# A nanobody against a Staphylococcus transcriptional regulator, worked question by question

The target is a transcriptional regulator from Staphylococcus: MDSQSIFNHLTAIYRPYTKFFQPVFEEFDVYPAQWLVLKDIAQNAPTTLVQISKRRAIEKPTTRKILKVLSDKSLLTIELGEDKREKLLSFSEKGQQLYGAINTRICDVQDKIIENTGLSDDELNYAIQVIQKIHEQIINMEE

The binder is a nanobody, numbered like the target sequentially along its chain, and its starting sequence is: QVQLVESGGGLVQPGRSLRLSCAASGYTFAFANVAWYRQAPGKQRELVASIRGDDKTKYADSVKGRFTISRDNGKNTVYLQMNSLKPEDTAVYYCNVDNSSYWGQGTQVTVSS

The predicted pose of the binder on its target:
């Protein structure tokens, strides 16, 4: 097995995969970058602008603009942290509803893609473990 | 702060039933994807059951027909009804929301004579 082959396939999947979500984003009037921030909040709340910026590799001014749009739509709650200098971001109830609706449509797309492959649960679980191991190795090398 | 609390575990004989609960604070389950995982000593954490925000469910083959995942939005709680328990079901059970980094302490289930 050639190491380059794994990474070539991972990169070849990403762009066609994300294009399947364009109709979902249009339906909910959400841009791809806003979705990345919503997803980050779902996975990491309570979180901060700085943490979102780092995890998503989005510059702080751009992250701030996205959070402003989300906040203006009443999708976020903001609380002061223990030292009162950091703002902790979480979803409002409206934000959770929007995230859940978009995520359901994304799950429908993902389920359709996987079902059409004919892959078994065992094959999928093994693939997940392989990808997780590679991901963990890359993260450890960044330190 | 989002906190997940698993409960309902215990020591039971094979063939008996348990109902696990996952309660959240700081997060509303009503629209979330919630999953139960389990981890036996020396083994990897594995998916047991999941429920999507639209209530579509999935189960691992090893528990299909015996376990049922459900949601009570009024109590902000997700349940795992575990029937016909086997010694192989012995593990610490964890819930997880939206594939997040948040994990509770888990609840121990031990099935033995």
């Amino acid at each position: 097995m050639d190491s380059q082959s794994i990474f070539n396939h991972l990169t070849a999947i990403y762009r066609p995969y994300t294009k399947f979500f364009q109709p979902v984003f249009e339906e909910f009037d959400v841009y791809p970058a806003q979705w990345l921030v919503l997803k980050d909040i779902a996975q990491n709340a309570p979180t901060t602008l700085v943490q979102i910026s780092k995890r998503r590799a989005i510059e702080k001014p751009t992250t701030r603009k996205i959070l402003k749009v989300l906040s203006d739509k009443s999708l976020l709650t903001i609380e002061l942290g223990e030292d009162k200098r950091e703002k902790l971001l979480s979803f409002s109830e409206k934000g959770q509803q929007l995230y859940g609706a978009i995520n359901t449509r994304i799950c429908d797309v993902q389920d359709k893609i996987i079902e059409n492959t004919g892959l078994s649960d065992d094959e999928l679980n093994y693939a997940i473990q392989v990808i997780q191991k590679i991901h963990e190795q890359i993260i450890n090398m960044e330190e | 702060q989002v906190q997940l609390v698993e409960s309902g575990g215990g020591l039971v004989q094979p063939g008996r039933s348990l109902r696990l609960s996952c309660a959240a604070s700081g997060y509303t389950f009503a629209f979330a994807n919630v999953a139960w995982y389990r981890q036996a000593p020396g083994k990897q954490r594995e998916l047991v059951a999941s429920i999507r925000g639209d209530d579509k469910t999935k189960y691992a083959d090893s528990v299909k027909g015996r376990f049922t995942i459900s949601r009570d939005n009024g109590k902000n709680t997700v349940y795992l009804q575990m029937n016909s328990l086997k010694p192989e079901d012995t593990a610490v059970y964890y819930c997880n929301v939206d594939n997040s980094s948040y994990w509770g302490q888990g609840t121990q289930v031990t099935v033995s004579s």

All structures here are computed models, and whether a substitution helps, hurts or leaves binding unchanged is likewise a computed judgement, not a laboratory measurement.

## The CDR3 tip

Tyr102 of the binder sits in CDR3, beside target residue Asn44. What happens if its ring is exchanged for a leucine, Y102L?

The candidate performs on a par with the parent sequence in silico, so the parent, meaning the best design so far, stays as it is. In the parent, the Tyr102 side chain hydrogen-bonds to the backbone of the target's Asn44 and packs against that residue. The model gives no clear placement for Leu102, so its new contacts are unknown. Leucine cannot form the hydrogen bond, but it is still a bulky, greasy side chain, which may be enough to compensate here.

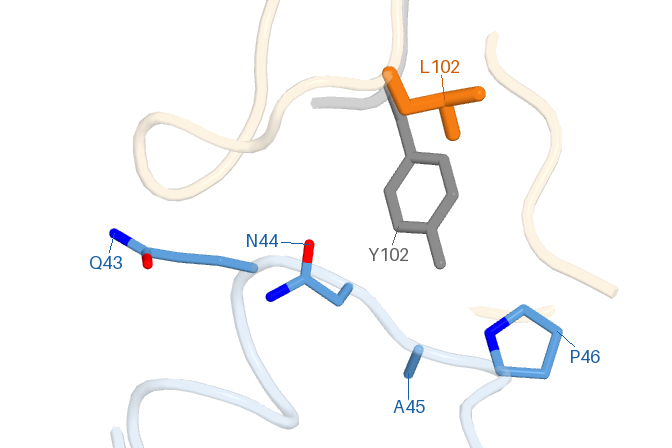
Y102L laid onto the earlier design's pose, with the old side chain in gray, the new one in orange and target residues Gln43, Asn44, Ala45 and Pro46 in blue. In every panel, a dashed line is a polar contact in that particular model; the text follows the consensus of the predictions, so the two can differ.

Two positions earlier in CDR3, the binder's Ser100 lies at the margin of the target's Gln43. Does a longer polar side chain, S100Q, change the picture?

It makes no real difference: predicted binding is about the same, and the parent sequence is kept. Ser100 has only marginal contact with Gln43 to begin with, so there is little to lose. Where Gln100 would settle is not resolved with any confidence, and its extra length brings no predicted benefit.

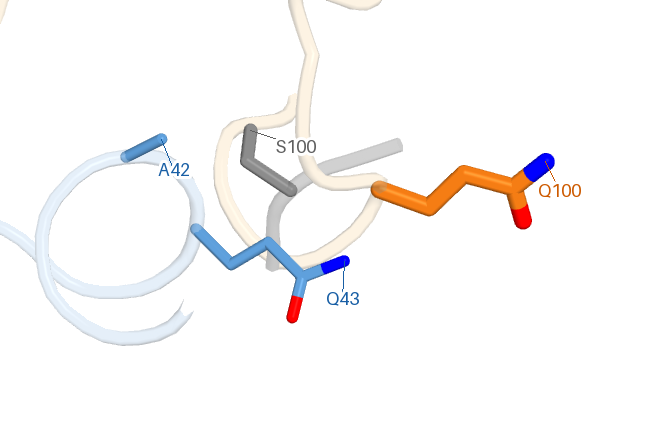
S100Q laid onto the earlier design's pose, with target residues Ala42 and Gln43.

## CDR1 and CDR2 along the helices

Phe31, in the binder's CDR1, rests against target residues Gln96 and Gln97 on a helix. How does the smaller, ringless side chain of F31L fare?

The candidate underperforms the parent sequence in silico, and Phe31 stays. The phenylalanine packs against both glutamines, while the position of Leu31 is uncertain in the model. A likely reason is size: leucine offers less surface to lay across the two glutamines.

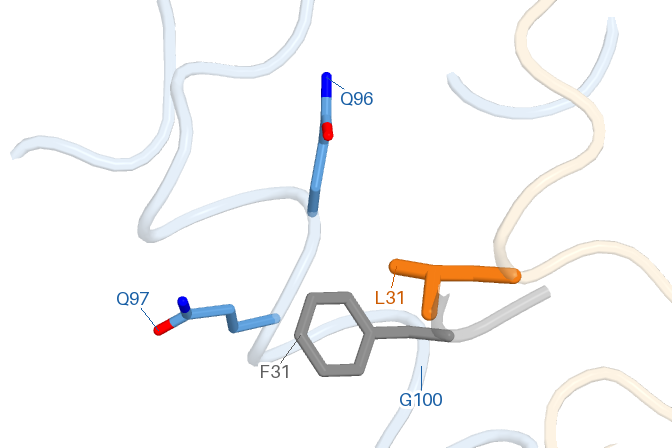
F31L, with target residues Gln96, Gln97 and Gly100.

In CDR2, the binder's Arg52 faces an acidic stretch of target helix. What does a shorter side chain with a weaker positive charge do there, as in R52H?

R52H is predicted to weaken binding, and the substitution is dropped. Arg52 forms salt bridges with the target's Asp108 and Asp111 and also packs on Cys107. No reliable placement emerges for His52. Histidine is largely uncharged at neutral pH, so it is probably a poorer partner for two aspartates.

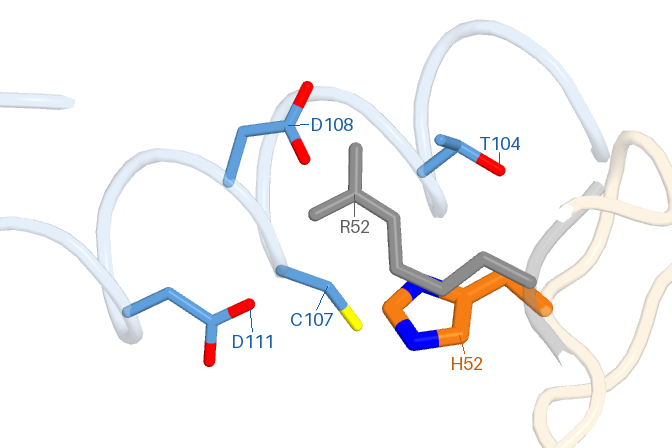
R52H, with target residues Thr104, Cys107, Asp108 and Asp111.

The next candidate changes two loops at once, T28F/N99D. Thr28 is in CDR1 near the target's Gln96, and Asn99 is in CDR3 near Gln43. What do a large aromatic at one position and a negative charge at the other achieve together?

Together they underperform in silico, and neither is carried forward. In the parent sequence, the Thr28 side chain hydrogen-bonds to Gln96, whereas Asn99 makes only slight contact with Gln43. Neither new side chain is placed with confidence. Phenylalanine cannot replace the side-chain hydrogen bond, which may contribute, but the pair was not separated, so the loss cannot be assigned to either substitution.

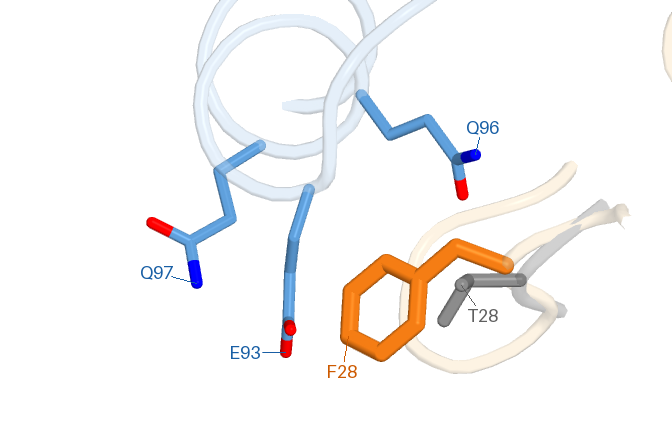
T28F laid onto the earlier design's pose, with target residues Glu93, Gln96 and Gln97.

## CDR3 revisited

Ser100 of the binder can also be trimmed instead of extended. What follows from removing its side chain altogether, S100G?

Predicted binding holds level with the parent sequence, which remains in place. As with S100Q, the starting contact with the target's Gln43 is slight, and the model is unsure how the altered residue sits. Neither a longer side chain nor none at all shifts the prediction, which suggests that this side chain matters little in the starting design.

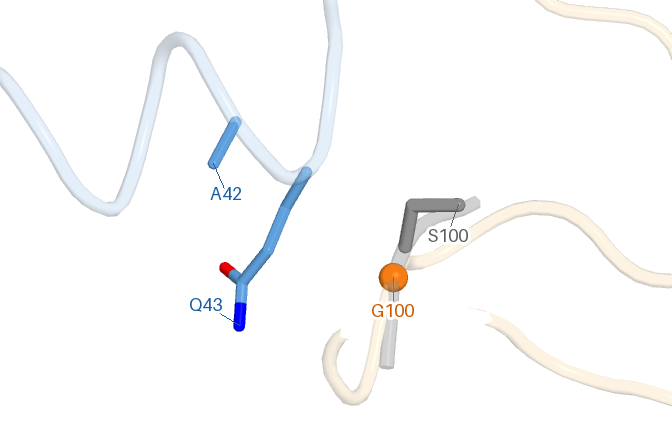
S100G, with target residues Ala42 and Gln43.

Tyr102, already tried as leucine, can also become a small acid. How does Y102D compare?

This candidate is predicted to weaken binding, and Tyr102 is retained. The tyrosine's packing on the target's Asn44 and its hydrogen bond to that residue's backbone are the contacts at stake, and Asp102 has no dependable placement in the model. Aspartate is small and charged, so it probably cannot supply the bulk that both tyrosine and leucine offer.

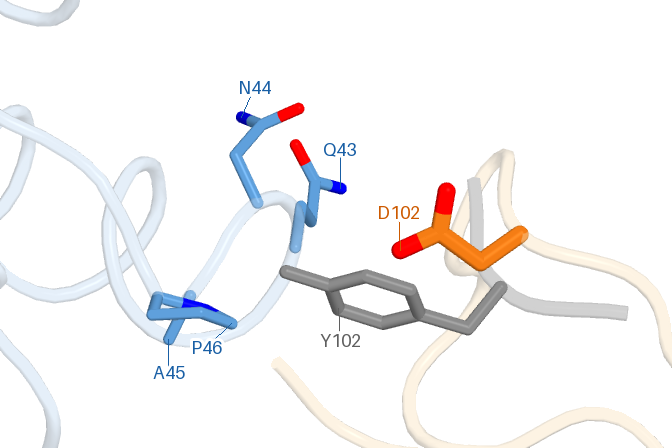
Y102D laid onto the earlier design's pose, with target residues Gln43, Asn44, Ala45 and Pro46.

## CDR1 positions 31 and 32

Back at CDR1, the binder's Phe31 can keep its ring and gain a hydroxyl group, F31Y. What does that one polar group do beside the target's Gln96 and Gln97?

F31Y outperforms the parent sequence in silico and becomes the new parent. Tyr31 still packs on Gln96 and Gln97, and it adds both packing on Glu93 and a hydrogen bond to that residue. The hydroxyl is the likely source of the gain, since it lets an aromatic side chain also satisfy a polar neighbour.

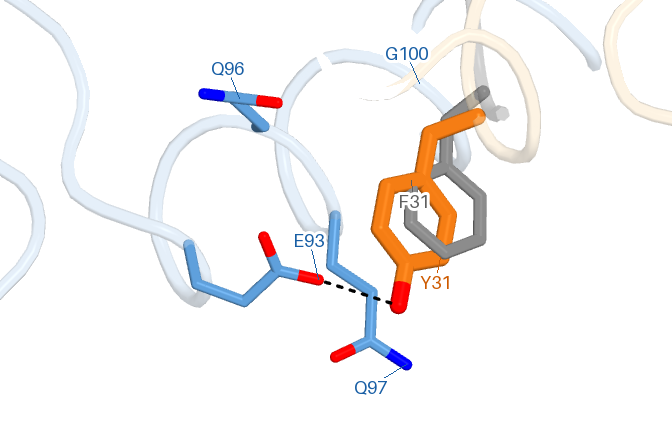
F31Y, with target residues Glu93, Gln96, Gln97 and Gly100.

With tyrosine now at position 31, would a different ring that can also hydrogen-bond serve as well, as in Y31H?

It does not: the candidate underperforms in silico, and Tyr31 stays. The tyrosine's hydrogen bond to the target's Glu93 and its packing on Glu93, Gln96 and Gln97 disappear, leaving His31 only grazing Gln97 and Gly100. Elsewhere, the binder's Gln1 no longer packs on Pro46. Histidine's ring is smaller, so it may simply not reach far enough. Being aromatic is evidently not sufficient here.

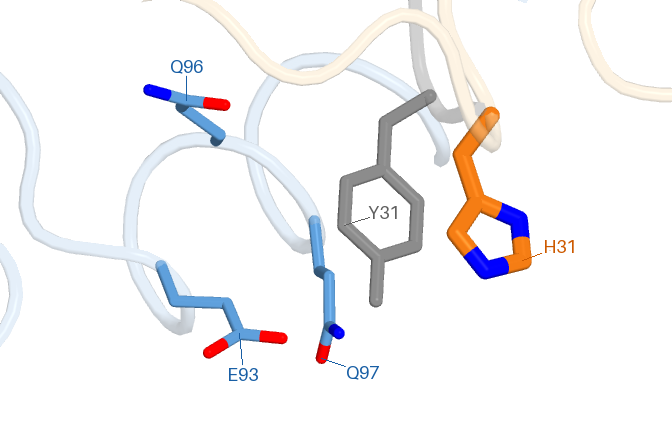
Y31H, with target residues Glu93, Gln96 and Gln97.

Next door, the binder's Ala32 has no steady contact with the target. What if this small CDR1 residue becomes a large aromatic one, A32F?

A32F outperforms the parent sequence by a wide margin in silico and is carried forward. Phe32 packs on the target's Phe91, Gln96 and Tyr99. Other contacts shift as well: the backbone of Gly26 now hydrogen-bonds to Gln96, while Asp98 bonds to Gln43 through its backbone and to Tyr99 through its side chain. Tyr102 gives up a hydrogen bond to the backbone of Ala45. The most plausible reason for the gain is that a large, greasy ring fills space beside two target aromatics that alanine leaves unused.

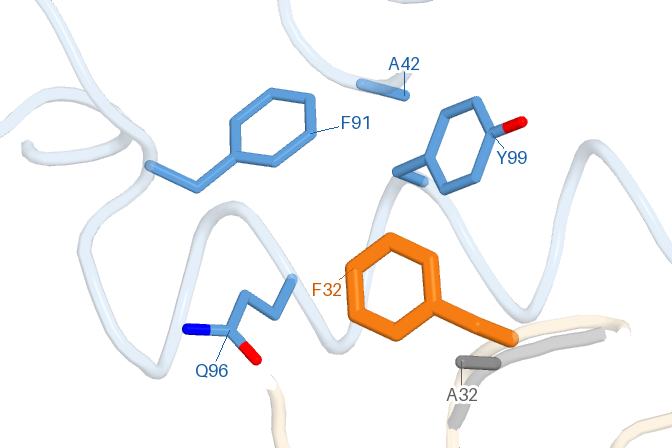
A32F, with target residues Ala42, Phe91, Gln96 and Tyr99.

## CDR2 and CDR1 side by side

Arg52 of CDR2 returns, this time with its full positive charge preserved. Is lysine an adequate stand-in, R52K?

The candidate underperforms the parent sequence in silico, so arginine stays. Yet the contacts at the position itself look unchanged: Lys52 still packs on the target's Cys107 and still forms salt bridges with Asp108 and Asp111. The recorded losses lie elsewhere in the binder, where Phe32 no longer packs on Phe91, the backbone of Asp98 loses its hydrogen bond to Gln43, and Ser100 no longer packs on Gln43. The local contacts therefore do not explain the result, and it is unclear how the substitution would cause the distant changes.

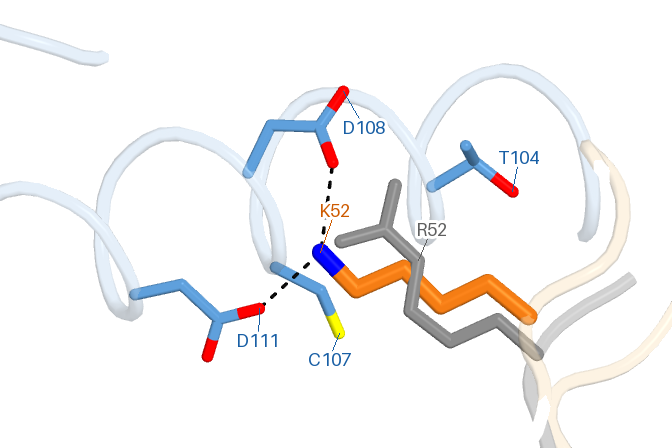
R52K, with target residues Thr104, Cys107, Asp108 and Asp111.

What does the newly placed Phe32 in CDR1 contribute, if it is replaced by a small polar residue, F32T?

F32T is predicted to weaken binding greatly, and Phe32 is kept. The packing on the target's Phe91, Gln96 and Tyr99 vanishes, and Thr32 finds no steady partner. Nearby contacts go too: the Gly26 backbone loses its hydrogen bond to Gln96, and Tyr31 loses both its hydrogen bond to Glu93 and its packing there. Threonine is probably too small to cover the surface that the phenylalanine ring covers.

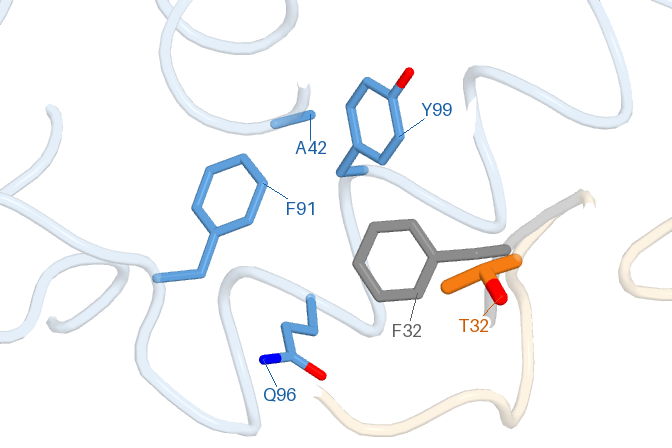
F32T, with target residues Ala42, Phe91, Gln96 and Tyr99.

The pair T28N/G53S joins one substitution in CDR1 to one in CDR2. Thr28 lies near the target's Glu93 and Gln96, while Gly53 has no steady contact. What do the two polar side chains do together?

The combination outperforms the parent sequence in silico, and both substitutions are carried forward. Asn28 repeats what Thr28 did, with a side-chain hydrogen bond to Glu93 and a backbone one to Gln96. Ser53 adds a hydrogen bond to the target's Thr104. Further off, Lys56 gains a salt bridge with Asp108 and Tyr102 a hydrogen bond to the backbone of Ala45, while the Gly26 backbone loses its bond to Gln96 and Ser100 its bond to the backbone of Gln43. Serine's hydroxyl offers a polar partner that glycine lacks, which may help, but the two changes were never tested apart.

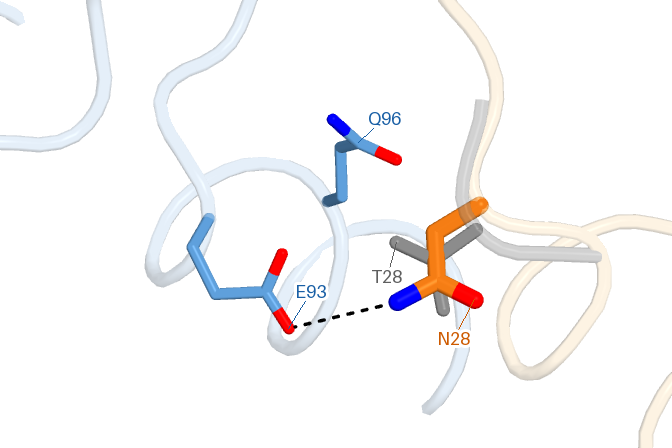
T28N, with target residues Glu93 and Gln96.

## CDR2 and CDR3 together

Against this newer parent sequence, R52K can be asked again. Does lysine behave any differently in the altered surroundings?

Once more, R52K is predicted to weaken binding, and Arg52 remains. This time there is a local difference: Arg52 bridges both Asp108 and Asp111 of the target, whereas Lys52 keeps only the bridge to Asp111. The Asp98 backbone also loses its hydrogen bond to Gln43, and Tyr102 its bond to the backbone of Ala45. Arginine's larger charged group may be better suited to serving two acids at once.

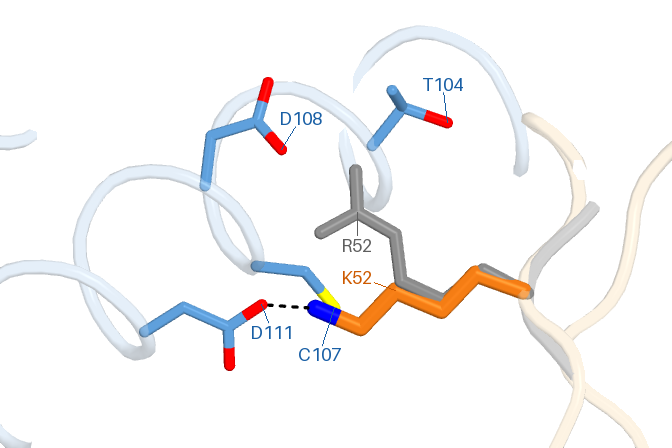
R52K in the later parent sequence, with target residues Thr104, Cys107, Asp108 and Asp111.

Finally, R52K can be paired with a long, positively charged residue in CDR3, R52K/Y102R. How does the double substitution perform?

It underperforms in silico, and the parent sequence stands. Lys52 again loses the salt bridge with the target's Asp108. Arg102 hydrogen-bonds to the backbone of Asn44, Ala45 and Pro46, but the packing of Tyr102 on Asn44 and Ala45 is gone. Ser100 gains a hydrogen bond to the backbone of Gln43, while Tyr27 loses one to the backbone of Ala42 and Asp98 loses one to Asn103. Since R52K alone already falls short in this parent, the result does not show what Y102R does by itself.

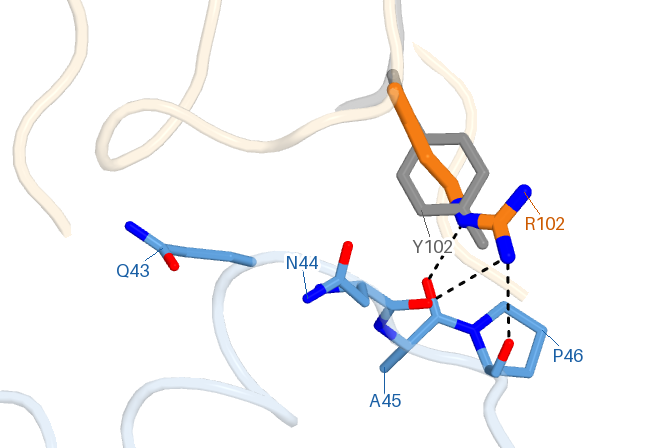
Y102R, with target residues Gln43, Asn44, Ala45 and Pro46.

The best design overall is therefore the parent sequence carrying T28N, F31Y, A32F and G53S, which outperforms the starting design by a wide margin in silico: QVQLVESGGGLVQPGRSLRLSCAASGYNFAYFNVAWYRQAPGKQRELVASIRSDDKTKYADSVKGRFTISRDNGKNTVYLQMNSLKPEDTAVYYCNVDNSSYWGQGTQVTVSS

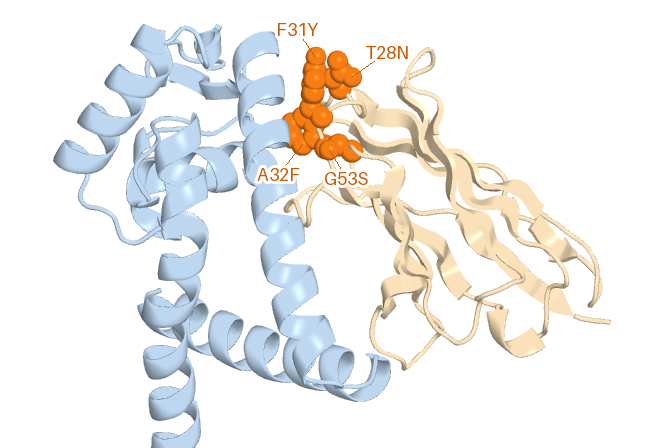
The whole final complex, with the target in pale blue, the binder in pale orange and the side chains that differ from the start as orange spheres.

## What this target wants from a binder

The predictions favor a CDR1 that presents two large aromatic residues to the target's helix and the neighbouring strand. Position 32 has the clearest case: phenylalanine beside Phe91, Gln96 and Tyr99 is strongly favored over both alanine and threonine. Position 31 favors tyrosine, which combines packing with a hydrogen bond to Glu93; phenylalanine ranks below it, and leucine and histidine each fall short of the parent they were tried in.

In CDR2, position 52 favors arginine facing Asp108 and Asp111. Histidine and lysine both do worse, so positive charge alone does not appear to be enough. Asparagine at 28 and serine at 53 are favored only as a pair, and their separate contributions remain open. Phenylalanine at 28 was disfavored, but only alongside N99D.

In CDR3, position 102 favors bulk over a small acid: leucine matches tyrosine in the starting design, aspartate does not, and arginine was tried only together with R52K. Position 100 tolerated glutamine and glycine in the starting design, though it was not retested after the interface changed.

The things to avoid are small side chains at 31 and 32 and the loss of arginine at 52. General chemistry adds a caution about negative charge near the target's acidic residues. The binder's Asp54 lies close to Asp108 and its Asp61 close to Asp121, and neither was varied, so whether replacing them would help is an open question.